# Editing a nanobody against a bacterial LAGLIDADG domain protein

The target is a bacterial homing endonuclease LAGLIDADG domain-containing protein, possibly just one domain of it.

Target sequence: MQGNKTLVNAPEDKVFWVHDGPKLRNLVDLRDLLQGLKESMFKFHVSEAKNDFANWINDVLGEAELAKKLRKIKSKRYTFKALNNYLVDHFGV

Starting nanobody, numbered sequentially along the chain: QVQLVESGGGLVQAEGSLRLSCLVSGDIFNVQEMGWYRQAPGKQREFVARIKSNGDINYADSVRGRFTISKDNSKKTLYLQMGSLQPEDTAVYYCRLQEYLVYWGQGTQVTVSS

Computed backbone of the complex, before any changes:
Amino acid sequence: MQGNKTLVNAPEDKVFWVHDGPKLRNLVDLRDLLQGLKESMFKFHVSEAKNDFANWINDVLGEAELAKKLRKIKSKRYTFKALNNYLVDHFGV
Amino acid sequence: QVQLVESGGGLVQAEGSLRLSCLVSGDIFNVQEMGWYRQAPGKQREFVARIKSNGDINYADSVRGRFTISKDNSKKTLYLQMGSLQPEDTAVYYCRLQEYLVYWGQGTQVTVSS
């Protein structure tokens, strides 16, 4: 029985600013972004040195477990897959 | 955590010059843009100048030719050199840094007297 969490929106002053892209308010926005995001834009935010999405998820959205999972992933495809599974399993969306 | 601290504001006579500084502290990896904004009493905050990550620089029309934005990455400092100052330049000047979050400084007052 999963999906009992309520989706958290970032405060207006802590929305995620995608490089050359839209602003993200929550995890669903991030999932939607990843489906069409160019590899170069993904690599701007995720590299061996950092994962901006994971940092934001942890520090602003409060989803430490998801952030920890995403820090281990450097692929856009696998990031989407992990995020989608987490959303379905914990938020039912 | 990123913090921005502006300095260099003050009172100056018309046609004078000031240099504003914005010291950046904290962990930053990929800055998308840094810039200066200003807010005069009773007005909305407005764009002044920016440096994008690709090196492109933009100015508001009202300051083009009079103001120069620059940065020193080794000192983690953004500058705004303001010349030919006029009373309408009077405002609180704010430093803005855009990474995946946006950060603002507390502002520094610039007052241009005639």

All structures and binding effects described here are computed, and none has been measured.

## 1. Y100->M/L101->P

With Y100->M/L101->P in the binder's CDR3 loop, predicted binding is sharply reduced. In the starting design, Y100 rests against the target's F16, D52 and W56, and its backbone forms a hydrogen bond with the target's W17, a strand residue. Neighboring L101 leans on the target's K14.

After the edits, the model cannot place the binder reliably. Methionine lacks tyrosine's flat ring, while proline restricts the backbone right beside that hydrogen bond, so either could be responsible. The start remains the working design.

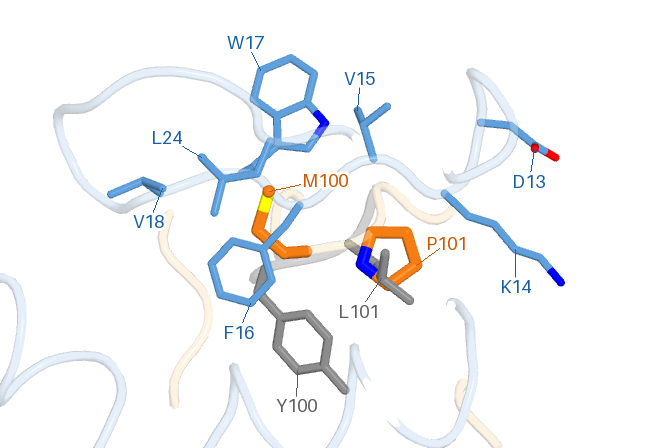
Y100->M/L101->P laid onto the earlier pose near target K14, F16 and W17, with old side chains gray, new ones orange and target residues blue. Throughout, dashed lines are the polar contacts of just the one model drawn; the text counts only contacts that most of the models share.

## 2. R96->M/Y100->Q

The variant R96->M/Y100->Q is predicted to bind far more weakly. The binder's R96, at the base of CDR3, only grazes the target's W17, so it has little direct contact to lose. Glutamine at 100 offers a flexible polar chain where a ring lay against the target's F16 and W56. That seems the likelier problem, but with no dependable pose and two edits at once, it is only an inference. Neither is kept.

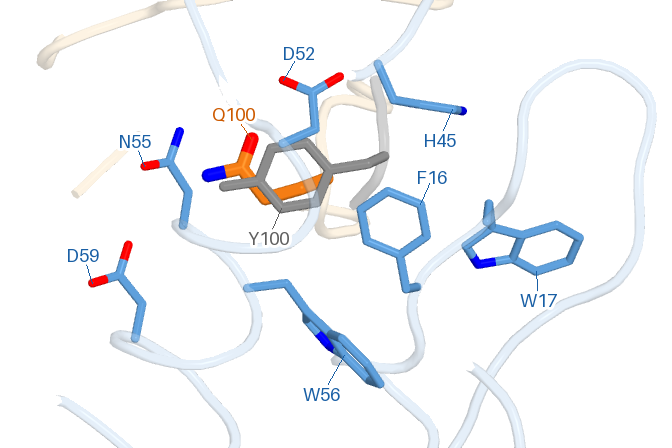
Y100->Q with target F16, W17, D52 and W56.

## 3. L101->V/V102->R

Making L101->V/V102->R in CDR3 leaves predicted binding essentially unchanged. The smaller valine at 101 still reaches the target's K14, and arginine at 102 lies against the target's W17 as valine did. Arginine's long chain and flat charged tip can both sit well on a tryptophan ring. These positions appear to allow some variety, but without a gain the working design stays as it is.

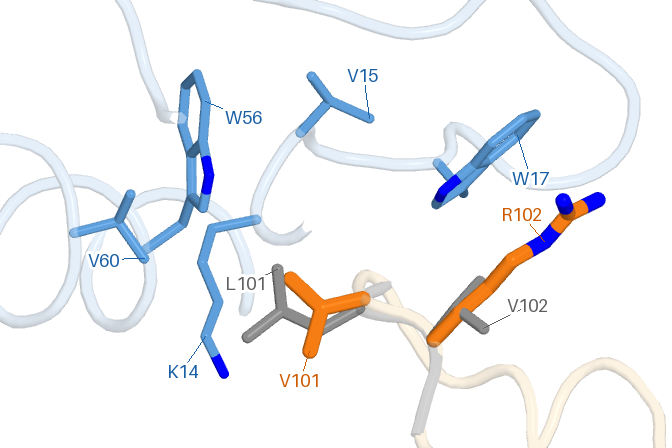
L101->V/V102->R beside target K14, V15 and W17.

## 4. Q98->D/Y100->I

The modelled interaction gets much weaker with Q98->D/Y100->I. Both edits are in CDR3, where Q98 lies against the target's W17. Aspartate is shorter and negatively charged, a less natural partner for an aromatic face. Isoleucine at 100 is hydrophobic but cannot reproduce tyrosine's shape or reach. The model finds no convincing arrangement to show which matters more, and both edits are dropped.

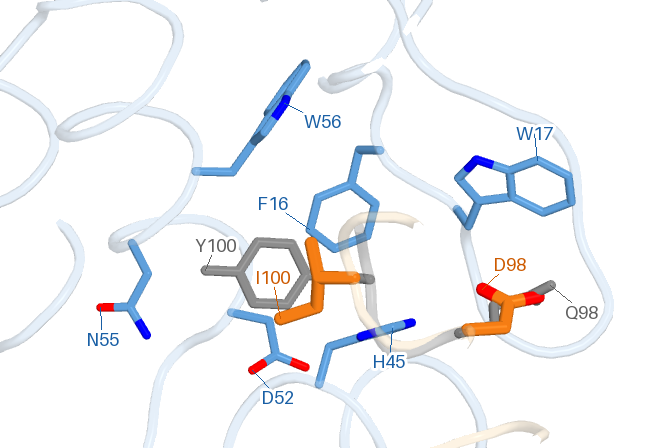
Q98->D/Y100->I laid onto the earlier pose, with target F16, W17, D52 and W56.

## 5. R96->L/Y100->T

By the model, R96->L/Y100->T is much less likely to bind. The binder's R96 has only its faint contact with the target's W17 at stake, although it may also help shape CDR3. Threonine retains a hydroxyl at 100, but on a side chain probably too short to span the target's F16, D52 and W56. The binder's position becomes uncertain, and the variant is set aside.

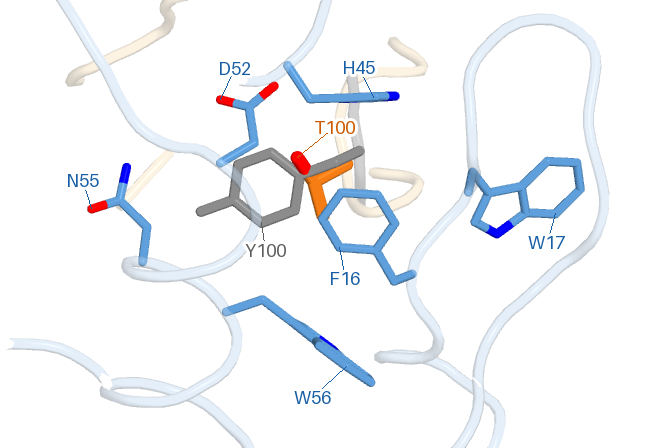
Y100->T placed on the earlier pose among target F16, D52 and W56.

## 6. Y100->L/L101->A

Predicted binding drops steeply with Y100->L/L101->A. Leucine is a fairly large hydrophobic replacement, yet it has no flat face to offer the target's F16 and W56. Alanine also removes most of the side chain that met the target's K14. Either loss could explain why the model no longer settles on a pose. The start is still the working design.

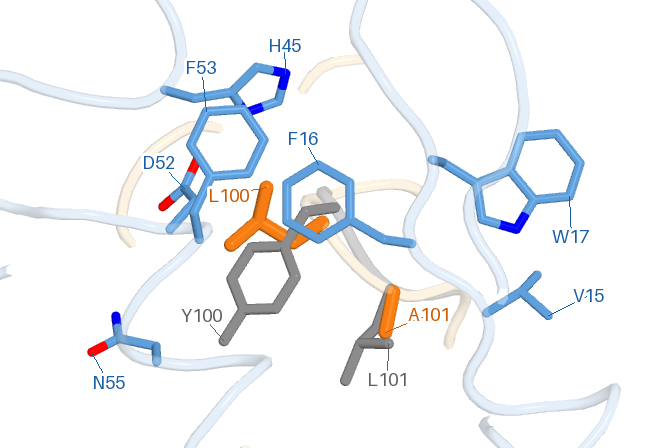
Y100->L/L101->A overlaid on the earlier pose near target V15, F16, W17 and D52.

## 7. N30->G/M34->I

The CDR1 variant N30->G/M34->I is predicted to bind more tightly. The binder's N30 had a hydrogen bond to the backbone of the target's F44, a helix residue, and also pressed against F44 and K50. Glycine gives this up and just brushes F44. Position 34 makes no lasting target contact as either methionine or isoleucine.

The contacts therefore do not explain the gain. Glycine may let the loop take a more comfortable shape, or isoleucine may support it better from within. Both edits enter the working design.

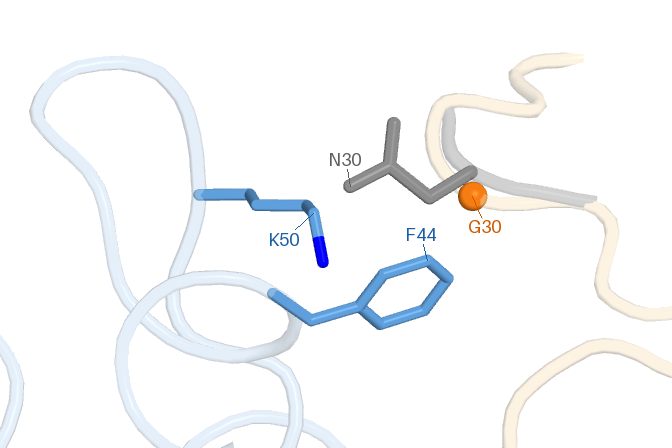
N30->G next to target F44 and K50.

## 8. S53->R

With S53->R in CDR2, the modelled interaction stays about as strong. Serine sits at the edge of the interface, in marginal contact with the target's H19, whereas the longer arginine lies against the target's F44. Any benefit may be offset by the cost of holding a flexible, charged side chain in place. A new contact is not automatically a gain, and the working design keeps S53.

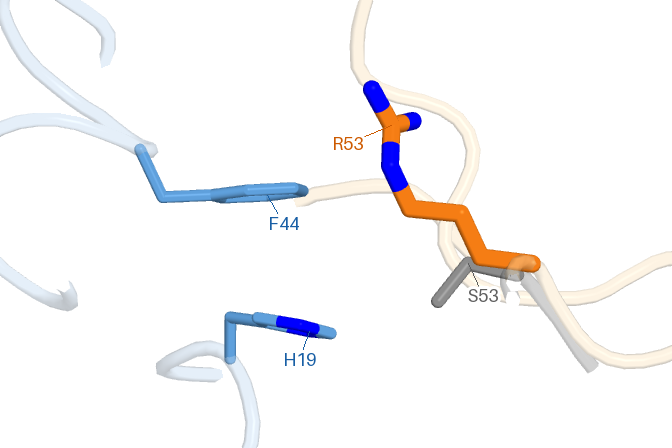
S53->R with target H19 and F44.

## 9. Y100->V

The single edit Y100->V greatly reduces predicted binding. In the working design, this CDR3 tyrosine nestles against the target's F16, D52, N55 and W56 while its backbone bonds to W17. With valine, the model has no reliable placement for the binder.

This time the effect belongs to position 100 alone. Valine can in principle make the same backbone hydrogen bond, so the missing side-chain contacts are the likely cause. The tyrosine stays.

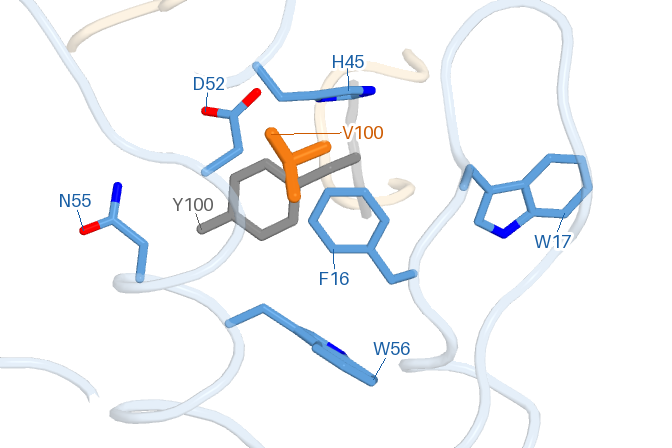
Y100->V laid onto the earlier pose, with target F16, W17, D52, N55 and W56.

## 10. E33->Y/N54->D

Combining E33->Y in CDR1 with N54->D in CDR2 makes the modelled interaction weaker. Neither binder position holds a consistent contact with the target before or after, so the contacts offer no explanation. An indirect effect on loop shape or local charge is possible. Neither edit is carried forward.

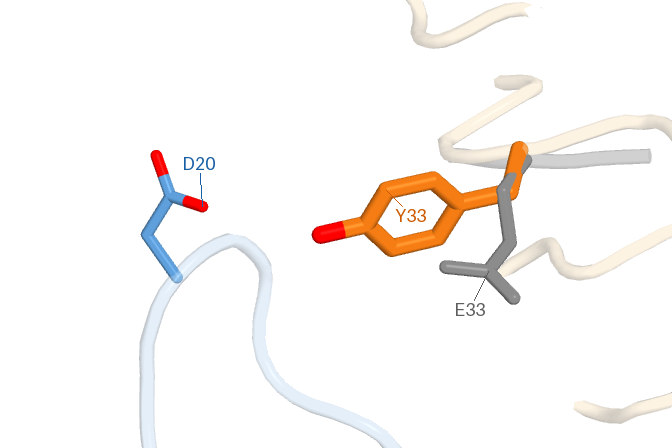
E33->Y shown with target D20.

## 11. V31->I/E99->R

Predicted binding is improved by V31->I/E99->R. The binder's E99, in CDR3, placed a negative charge close to the target's equally negative D52. Arginine removes that mismatch and makes light contact with the target's D52 and W17. In CDR1, isoleucine at 31 skims the target's F44 just as valine did, and the binder's F29 picks up a contact with the target's A49.

Relief of charge repulsion is the most plausible reason, although the edits are not tested separately. Both join the working design.

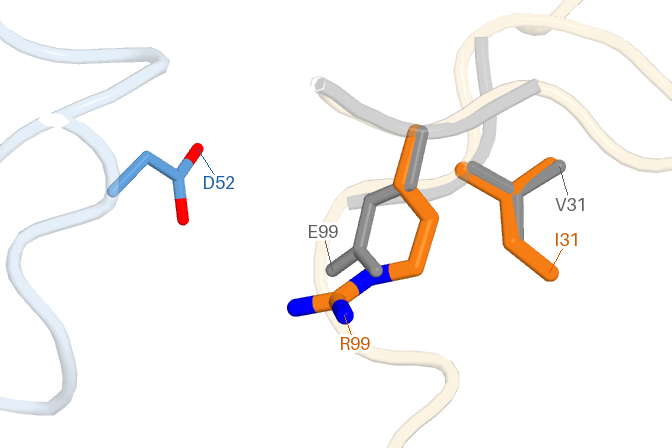
V31->I/E99->R shown with target D52.

## 12. S53->Y/Y100->R

The variant S53->Y/Y100->R is far less likely to bind, by the model. Tyrosine at 53 adds bulk to CDR2, where serine hardly met the target's H19. Arginine at 100 might seem a good partner for the target's D52, but it replaces the ring that also fits against F16 and W56. No trustworthy pose emerges. Given the result for Y100->V, losing the ring could be enough to account for this. The working design is unchanged.

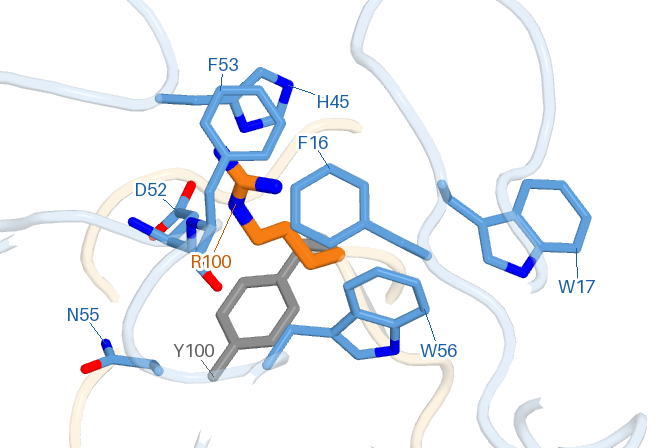
Y100->R superimposed on the earlier pose near target F16, D52 and W56.

## 13. Q32->N/V102->I

With Q32->N/V102->I, the binder is predicted to bind much more weakly. Q32, in CDR1, forms a hydrogen bond to the backbone of the target's W17 and lies against H19 and F44. Asparagine has the same amide on a chain one carbon shorter, and it bonds to H19 instead, losing the W17 bond and the F44 contact. The binder's F29 also loses touch with the target's A49.

In CDR3, isoleucine at 102 preserves the contact with the target's W17. Suspicion thus falls mainly on the shorter reach at 32, though the pair cannot prove it. Both edits are discarded.

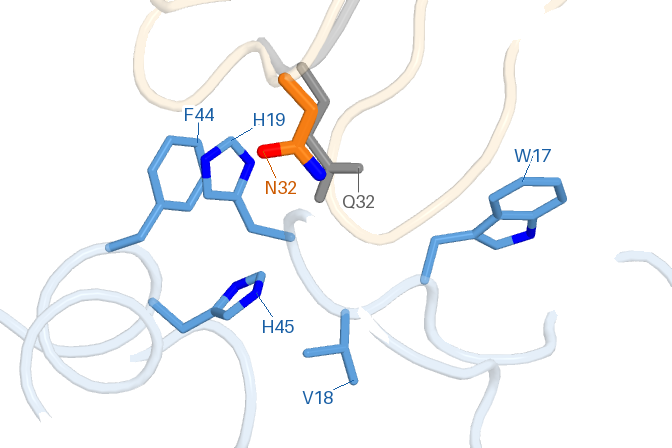
Q32->N with target W17, H19 and F44.

## 14. Q32->S/Y100->K

The edits Q32->S/Y100->K bring a large fall in predicted binding. Serine is shorter still than asparagine and is unlikely to reach the target's W17 backbone from position 32. Lysine at 100 has a charge that complements the target's D52, but no ring for F16 and W56. With both well-connected positions altered, the model cannot dock the binder with any certainty. Q32 and Y100 are retained.

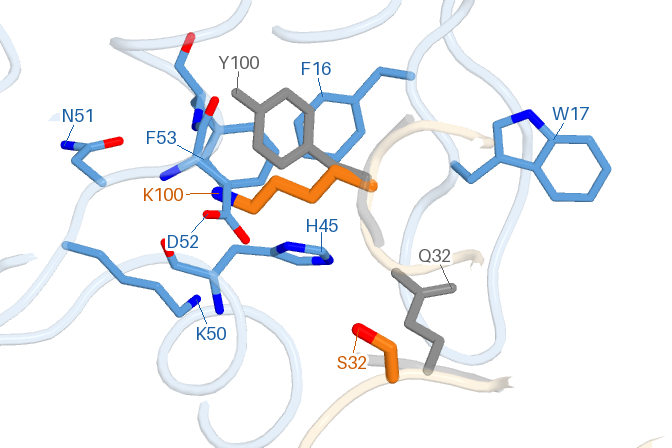
Q32->S/Y100->K laid onto the earlier pose near target F16, W17, H45 and D52.

## 15. F29->L

The modelled interaction gets stronger with F29->L. This CDR1 phenylalanine rests on the target's A49 and K50, both in a loop. Leucine keeps the K50 contact and gives up A49, so the gain does not come from touching more residues. The smaller, more adaptable side chain may sit better along the hydrocarbon part of the lysine, or suit the shape of CDR1. L29 becomes part of the working design.

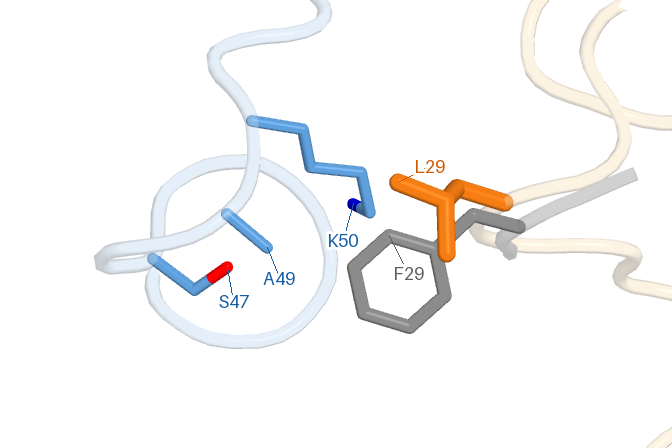
F29->L beside target S47, A49 and K50.

## 16. I31->R/Y100->R

For I31->R/Y100->R, predicted binding is heavily reduced. The binder's I31 has only a glancing contact with the target's F44, while Y100 again gives up its place against F16, D52, N55 and W56. The model cannot establish a pose, so the effect of arginine at 31 is unknown. As in variant 12, a positive charge at 100 appears not to make up for the ring. Neither edit is adopted.

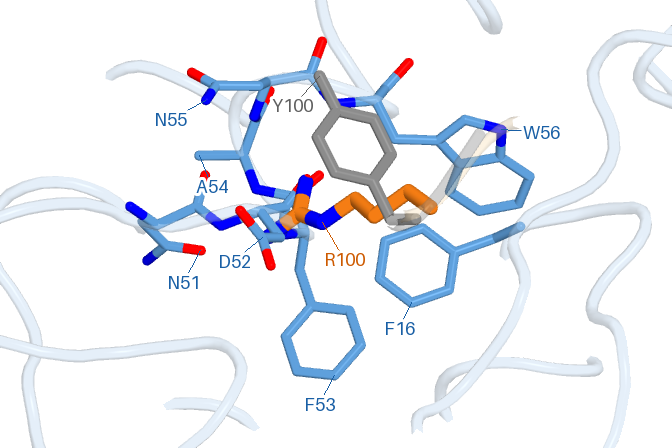
Y100->R set on the earlier pose among target F16, D52, N55 and W56.

## 17. Y100->P/L101->I

The variant Y100->P/L101->I is predicted to bind far more weakly. Proline removes the aromatic side chain, and it also lacks the backbone NH that can donate a hydrogen bond, which may disturb the pairing with the target's W17. Isoleucine is a mild change for the residue facing the target's K14. The pose is again unreliable, probably because of position 100, and the working design stands.

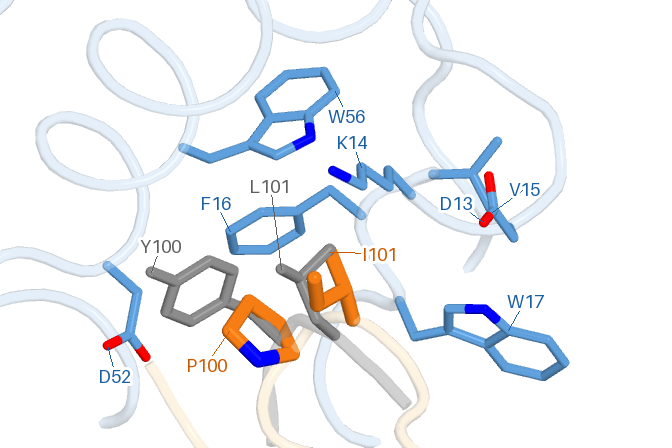
Y100->P/L101->I with target K14, F16, W17, D52 and W56.

## What this target wants from a binder

The best design comes from variant 15 and carries F29->L/N30->G/V31->I/M34->I/E99->R. It is predicted to bind much more tightly than the start, and the model is confident about its interface.

Final sequence: QVQLVESGGGLVQAEGSLRLSCLVSGDILGIQEIGWYRQAPGKQREFVARIKSNGDINYADSVRGRFTISKDNSKKTLYLQMGSLQPEDTAVYYCRLQRYLVYWGQGTQVTVSS

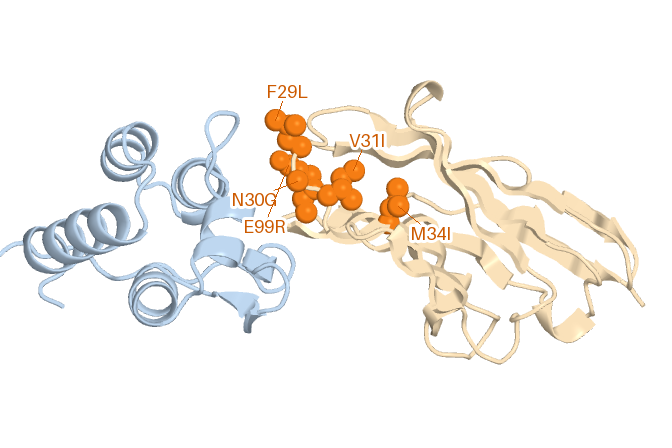
The final complex, with the target pale blue, the binder pale orange and side chains that differ from the start as orange spheres.

Above all, the predictions favor tyrosine at binder position 100, with its side chain against the target's F16, D52, N55 and W56 and its backbone bonded to W17. Every variant that replaces it fares far worse in the model, whether the substitute is aliphatic, polar or positively charged, though only valine is tried alone. Other aromatic residues are untested.

Glutamine at 32 appears to have the right length to reach the target's W17 backbone while lying against H19 and F44. The binder's Q98 and V102 also cover W17, and L101 meets K14. Positions 101 and 102 look more forgiving, since valine and arginine together preserve those contacts.

In CDR1, the predictions prefer leucine to phenylalanine at 29, against the target's K50. They also favor G30 together with I34, and I31 together with R99. The things to avoid are a non-aromatic residue at 100 and, probably, a shortened side chain at 32 or a negative charge at 99 beside the target's D52.